The target was an N-acetyltransferase from a Candidatus Verstraetearchaeota archaeon: MSARNQESTYKPIIRESQGLIFIRLAPGKYAFLRYSVNEGKMFINEAYTPEEYRGRGLATKLMEAAVSYAKERNLKIIPVCSFARHYLNKHPELSNLFEQA

The starting binder was an antibody Fv: VH: DVQLQESGPSLVKPSQTLSLTCSVTGDSINFYFWSWIRKFPGNRLEYMGYVHSSGRTGYNPSLKSRISITRDTSKNQYYLDLNSVTTEDTATYYCANDDPIYWGQGTLVTVSA VL: DIVLTQSPATLSVTPGNSVSLSCRASQSVLFFLHWYQQKSHESPRLLIKATDVLHSGIPSRFSGSGSGTDFTLSINSVETEDFGMYFCQQGFNSSYTFGGGTKLEIK

This is the structural model for those sequences.
Amino acid sequence: MSARNQESTYKPIIRESQGLIFIRLAPGKYAFLRYSVNEGKMFINEAYTPEEYRGRGLATKLMEAAVSYAKERNLKIIPVCSFARHYLNKHPELSNLFEQA
Amino acid sequence: DVQLQESGPSLVKPSQTLSLTCSVTGDSINFYFWSWIRKFPGNRLEYMGYVHSSGRTGYNPSLKSRISITRDTSKNQYYLDLNSVTTEDTATYYCANDDPIYWGQGTLVTVSA
Amino acid sequence: DIVLTQSPATLSVTPGNSVSLSCRASQSVLFFLHWYQQKSHESPRLLIKATDVLHSGIPSRFSGSGSGTDFTLSINSVETEDFGMYFCQQGFNSSYTFGGGTKLEIK
């Protein structure tokens, strides 16, 4: 039963009370974004993917979840960390959602 | 509800292998992570390691090559083997599932000449 | 390894009073911090999962808070069945670690 539900999607989970969007990869292995919300703006402060899991699009999935969250809450995104800035550069169609840090 | 029950010897001599069994009911060990944890005299807890439903294992580096955690899916059991024990390995041993940790009943193993 | 330091080591309290138990991590564990209670001759029991999620069947007088490196377990109006050992555990790093425990005892 649950074996078919494991590792199939790498679906991000948002923990609003902690300002965290994350994916559990294995025991003690997490990919995540840290964010804060202030004055209608969502600051993407840190992105992390464990070295052995890089190159699988995990940080992109995390940013997609952040973008969806910001749209639902009518927030502008401030790309503080370098990955968030690279994401904006690769997605110019989202420029109206982002503001410069 | 998942139930975990430890079994094995309560006394092991130094230099022998400590071998314990965890019998699991209420769920299949072909899913999730299954762990061993021990509690030393003086209330210090140590996570020993796990076996994943895929058969992969992860061990506490402090136990290095002394530890082996294996499973038998036909019996719905998993096992701890700890080689070359010393009196420092005297502890209560718990089997446990993973995240959050749900604990078995615990079994005291004394290592003594 | 992530070291978890619990304080105080022993906490004496009269039933009916409230207490807070501290767990400090040597580096951030985000919110992946769990609390367990262990009474004499029993196995540990989960109280609080992931900083602040009360486990099913645990009385509402228990609560958790914190983030990153600083975490607190609070017991509002301690009852006699609450005396025993309390441990924190981080689930962020693959080598899970535990705090040294806080003994809650009757004053």

The site combined a strand surface (Arg15, Leu20, Phe22, Arg24, Tyr30, Phe32), nearby loops carrying Gln18, Pro27 and Gly28, and an N-terminal helix bearing Arg4 and Glu7. Binder residues are marked HC (heavy chain) or LC (light chain) and numbered sequentially along each chain; unmarked residues are the target's. All structures and binding outcomes were computed, not measured.

The first mutant had isoleucine in place of HC Phe33, which rested on Pro27, and alanine in place of LC Asp52, which grazed Ser17. It was predicted to bind far worse than the starting design. No reliable pose emerged, and neither mutation could be blamed alone.

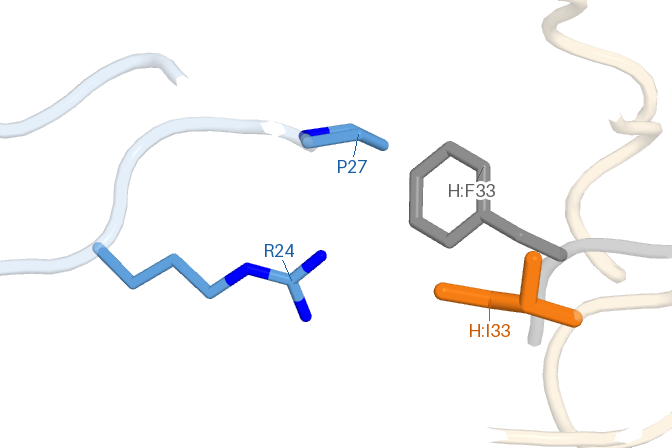
Isoleucine at HC 33 near Arg24 and Pro27, overlaid on the earlier pose, with the old side chain gray, the new one orange and target residues blue. These views use one predicted model apiece and draw its polar contacts as dashes; the discussion ignores those that don't recur across predictions.

The second mutant put tyrosine in place of HC Phe33, on Pro27, and glutamate in place of HC Asp99, which lay against Arg24 in a salt bridge. It was a keeper, with better predicted binding, and both mutations were carried forward. HC Tyr33 packed against Glu7, Ala26 and Pro27 and hydrogen-bonded to Glu7 and the Leu25 backbone, while HC Glu99 kept the bridge. The added hydroxyl plausibly helped, though it was not tested separately.

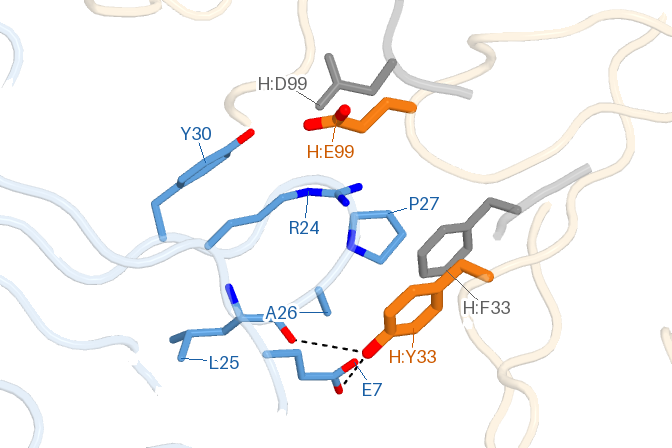
Tyrosine at HC 33 and glutamate at HC 99, with Glu7, Arg24, Leu25 and Pro27.

Next came arginine in place of LC Phe31, which lay across Arg15, Gln18, Leu20 and Phe22. Computed binding weakened greatly relative to the best design so far. The model could not place the binder with confidence, but a positive charge probably suited neither the greasy patch nor the neighboring Arg15.

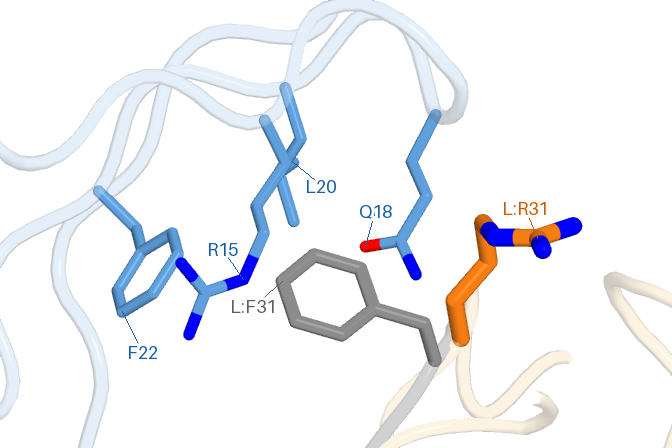
Arginine at LC 31, with Arg15, Gln18, Leu20 and Phe22.

Glutamine was then tried in place of LC Phe92, which only brushed Gly28, Lys29, Tyr30 and Phe32. This binder was expected to underperform the best design so far by a wide margin. Its pose was uncertain, and the old ring's light contacts did not explain so large a loss.

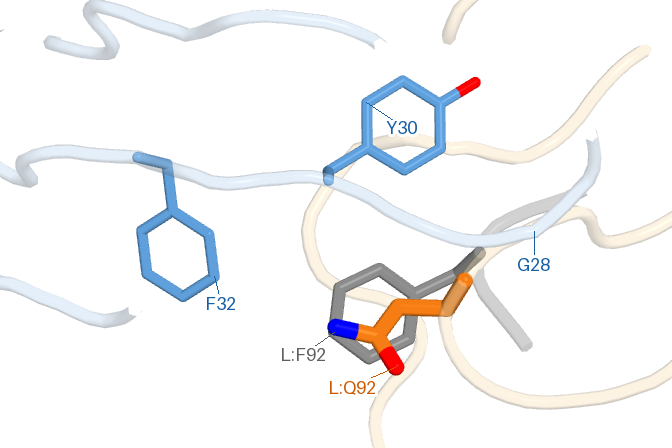
Glutamine at LC 92, with Gly28, Tyr30 and Phe32.

Another mutant had leucine in place of LC Phe32, which packed against Leu20, Phe22 and Tyr30, and proline in place of LC Ala50, whose backbone hydrogen-bonded to Arg15. It was dropped, with far worse predicted binding. LC Leu32 reached only Tyr30, and LC Pro50 leaned on Arg15 without the hydrogen bond. Either thinner packing or proline's backbone constraints could have been responsible.

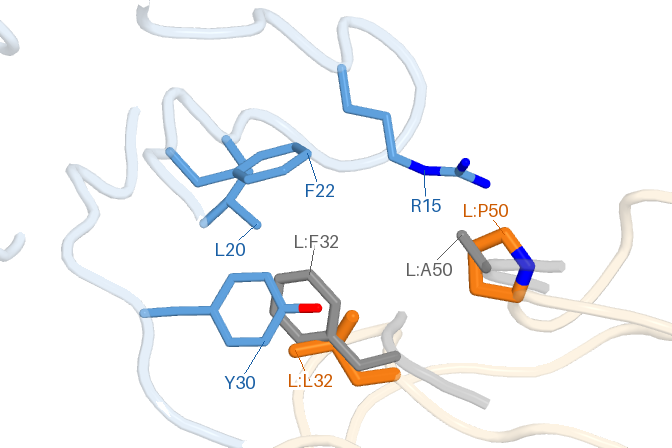
Leucine at LC 32 and proline at LC 50, with Arg15, Leu20, Phe22 and Tyr30.

Threonine in place of LC Ser94 altered a residue whose backbone hydrogen-bonded to that of Gly28. Computed binding was about unchanged, and serine stayed. The bond survived, as might be expected of a contact that needs no particular side chain.

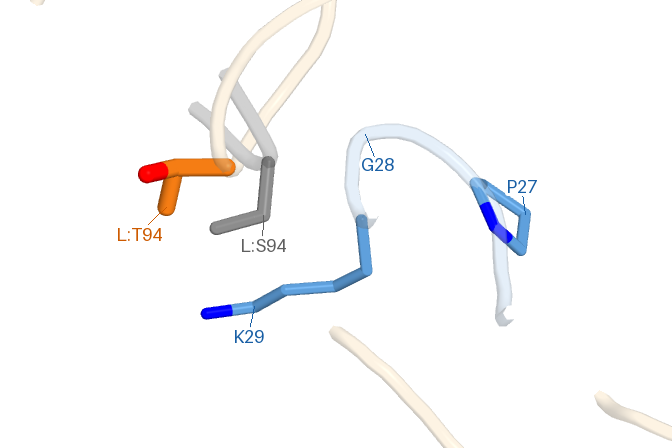
Threonine at LC 94, with Pro27, Gly28 and Lys29.

The next mutant combined phenylalanine in place of HC Tyr32, which rested on Arg4, with asparagine in place of LC Ser94, the backbone partner of Gly28. It roughly matched the best design so far in predicted binding and was not kept. Both contacts persisted, suggesting that neither hydroxyl was essential. The bridge from HC Glu99 to Arg24 disappeared without evident cost.

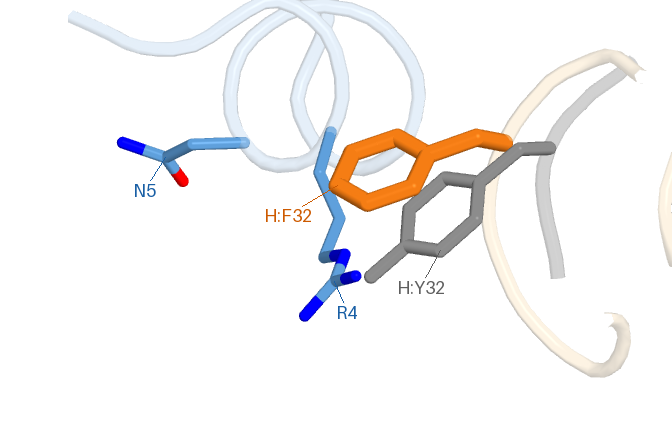
Phenylalanine at HC 32, with Arg4 and Asn5.

Tryptophan in place of LC Phe31 was paired with glutamate in place of LC Phe32; together the old rings covered Arg15, Gln18, Leu20, Phe22 and Tyr30. The mutant was dropped, as modelled binding was worse. LC Trp31 packed only against Gln18, and LC Glu32 formed a salt bridge with Arg15. The new charge pair apparently could not repay the lost hydrophobic packing.

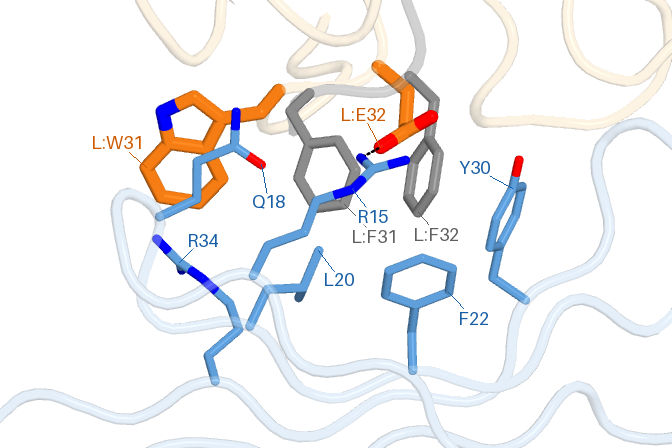
Tryptophan at LC 31 and glutamate at LC 32, with Arg15, Gln18, Leu20, Phe22 and Tyr30.

Glutamine was then put in place of LC Ser94, with its backbone bond to Gly28. Predicted binding hardly moved, and serine remained. LC Gln94 merely skimmed Pro27, Gly28 and Lys29, so even that bond seemed dispensable.

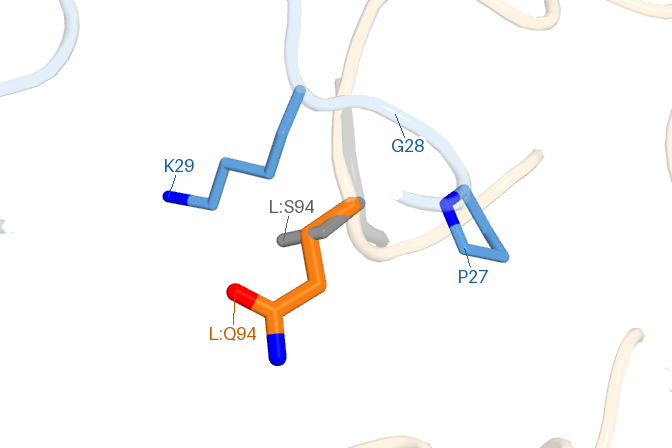
Glutamine at LC 94, with Pro27, Gly28 and Lys29.

Aspartate went in place of HC Phe31, which by then had no consistent target contact. This binder was predicted to outbind the best design so far and replaced it. HC Asp31 only grazed Arg4, while LC Phe92 settled against Phe32 and HC Glu99 lost its bridge. Removing an idle hydrophobic ring or adding negative charge near Arg4 may have helped, but the contacts gave no clear answer.

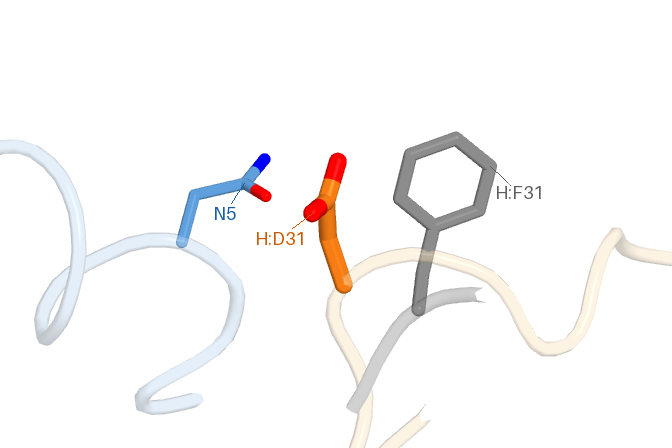
Aspartate at HC 31, with Asn5.

The following mutant had tryptophan in place of LC Phe31, on the patch around Leu20 and Phe22, and arginine in place of LC Tyr96, which hydrogen-bonded to Arg24 and packed against Pro27. It was dropped for much worse predicted binding. LC Trp31 kept Gln18 and Leu20 but lost Arg15 and Phe22, and LC Arg96 kept only Pro27. Excess bulk, repulsion from Arg24, or both were likely causes.

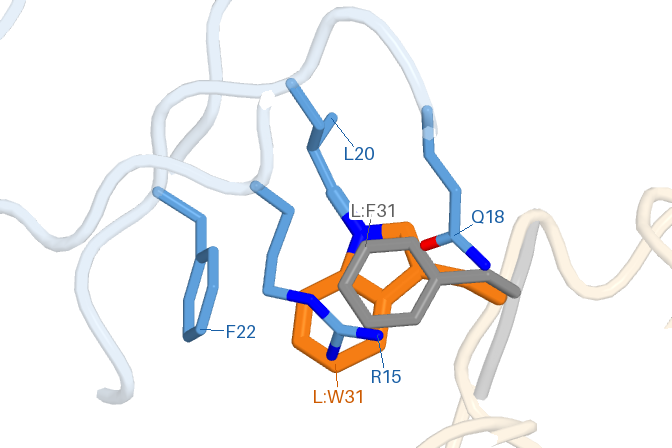
Tryptophan at LC 31, with Arg15, Gln18, Leu20 and Phe22.

Histidine was tried in place of LC Phe92, now resting on Phe32. Computed binding weakened sharply. LC His92 lost that packing and only just reached Gly28. Together with the glutamine result, this suggested a need for a larger, more hydrophobic ring.

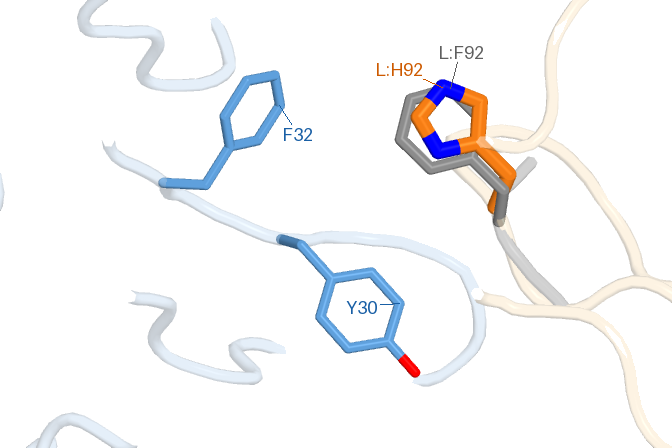
Histidine at LC 92, with Tyr30 and Phe32.

Methionine in place of LC Phe31, which spanned Arg15, Gln18, Leu20 and Phe22, came with threonine in place of LC Asn93, which brushed Gly28. The mutant was predicted to outbind the best design so far, and both mutations were kept. LC Met31 covered the same residues, and LC Thr93 still brushed Gly28. Nearby, LC Thr51 gained packing against Gln18 and LC Asp52 a hydrogen bond to Ser17. A flexible nonpolar side chain may have let that loop settle closer, though a contribution from LC Thr93 could not be excluded.

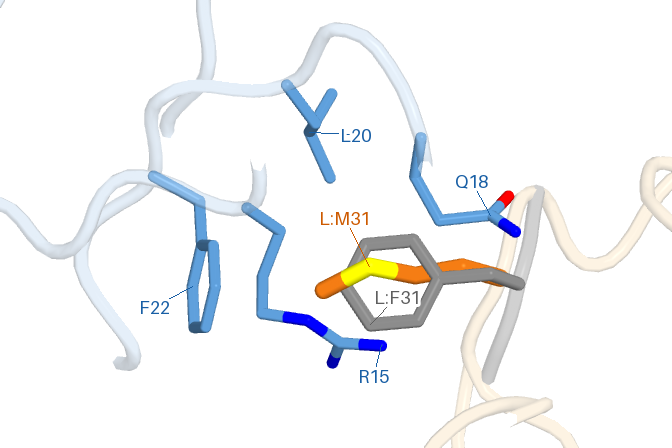
Methionine at LC 31, with Arg15, Gln18, Leu20 and Phe22.

Alanine in place of HC Asp27, which formed a salt bridge with Arg4, was combined with tyrosine in place of LC Phe92, now lightly touching Gly28, Lys29 and Tyr30. The mutant brought no real gain or loss in predicted binding and was set aside. HC Ala27 made no lasting contact, while LC Tyr92 kept the light contacts and also grazed Phe32. Tyrosine seemed an acceptable ring, and a restored bridge from HC Glu99 to Arg24 may have offset the losses at Arg4.

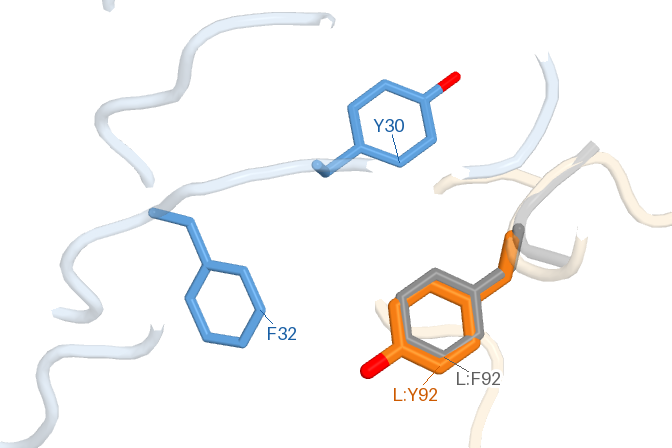
Tyrosine at LC 92, with Tyr30 and Phe32.

Leucines were then put in place of HC Tyr33, which hydrogen-bonded to Glu7 and packed against Glu7, Ala26 and Pro27, and HC Tyr50, which also lay on Pro27. Modelled binding weakened. Both leucines met Pro27, but HC Leu33 lost Glu7 and Ala26, and neighboring residues let go of Arg4. Nonpolar contact with Pro27 alone was apparently not enough.

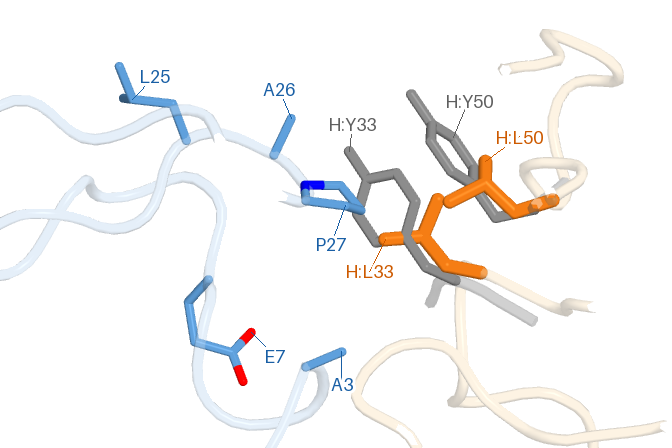
Leucines at HC 33 and HC 50, with Glu7, Ala26 and Pro27.

Histidine in place of HC Asp31, which now packed against Arg4 and hydrogen-bonded to it through the backbone, was joined by serine in place of LC Ala50, the backbone partner of Arg15. This binder about matched the best design so far in predicted binding and was not kept. HC His31 had no stable contact, while LC Ser50 kept the backbone bond. The earlier gain at HC 31 may therefore have owed more to losing phenylalanine than to adding charge.

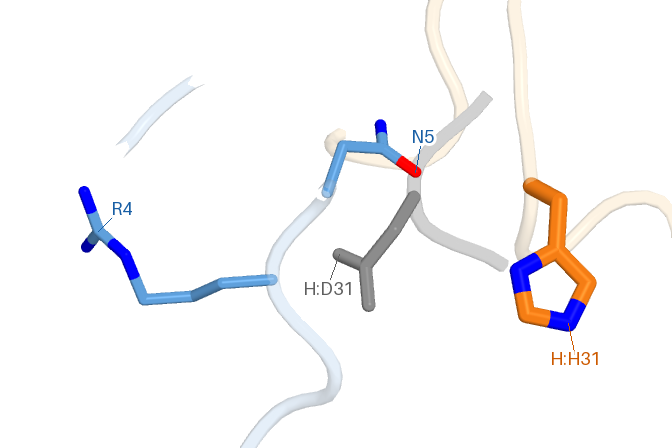
Histidine at HC 31, with Arg4 and Asn5.

The overall best design carried HC Asp31, HC Tyr33, HC Glu99, LC Met31 and LC Thr93, and was predicted to bind far better than the start, with a confidently modelled interface: VH: DVQLQESGPSLVKPSQTLSLTCSVTGDSINDYYWSWIRKFPGNRLEYMGYVHSSGRTGYNPSLKSRISITRDTSKNQYYLDLNSVTTEDTATYYCANDEPIYWGQGTLVTVSA VL: DIVLTQSPATLSVTPGNSVSLSCRASQSVLMFLHWYQQKSHESPRLLIKATDVLHSGIPSRFSGSGSGTDFTLSINSVETEDFGMYFCQQGFTSSYTFGGGTKLEIK

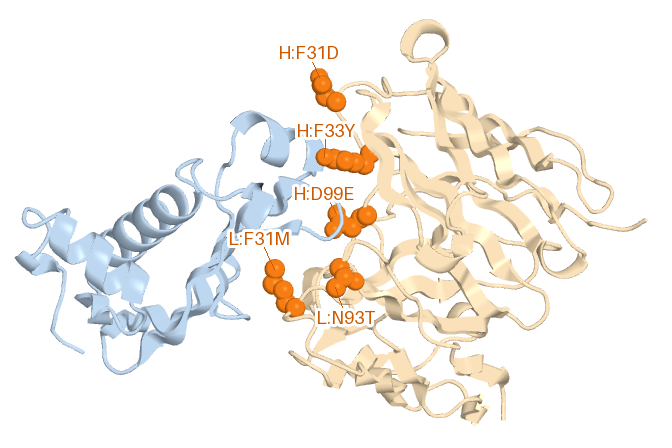
The final complex, with the target pale blue, the binder pale orange and side chains that differ from the start as orange spheres.

The predictions favored nonpolar cover for Leu20, Phe22 and Tyr30, with methionine at LC 31 and phenylalanine at LC 32. They also favored phenylalanine or tyrosine at LC 92, even where its contacts looked slight. Around Pro27 the preferred residues were tyrosines: HC Tyr33 reaching Glu7, LC Tyr96 hydrogen-bonding to Arg24, and HC Tyr50 alongside.

Charged pairs completed the modelled interface: HC Asp27 with Arg4, HC Asp98 with Arg24, LC Asp52 with Arg15, and HC Arg56 with Glu7. The bridges that came and went mattered less than packing appeared to. HC 31 did better with a polar residue, and LC 94 accepted every polar side chain tried.

The predictions argued against arginine at LC 31 and glutamine or histidine at LC 92. On the weaker evidence of paired mutations, they also disfavored tryptophan at LC 31, leucine or glutamate at LC 32, proline at LC 50, arginine at LC 96, and aliphatic replacements for the HC rings on Pro27.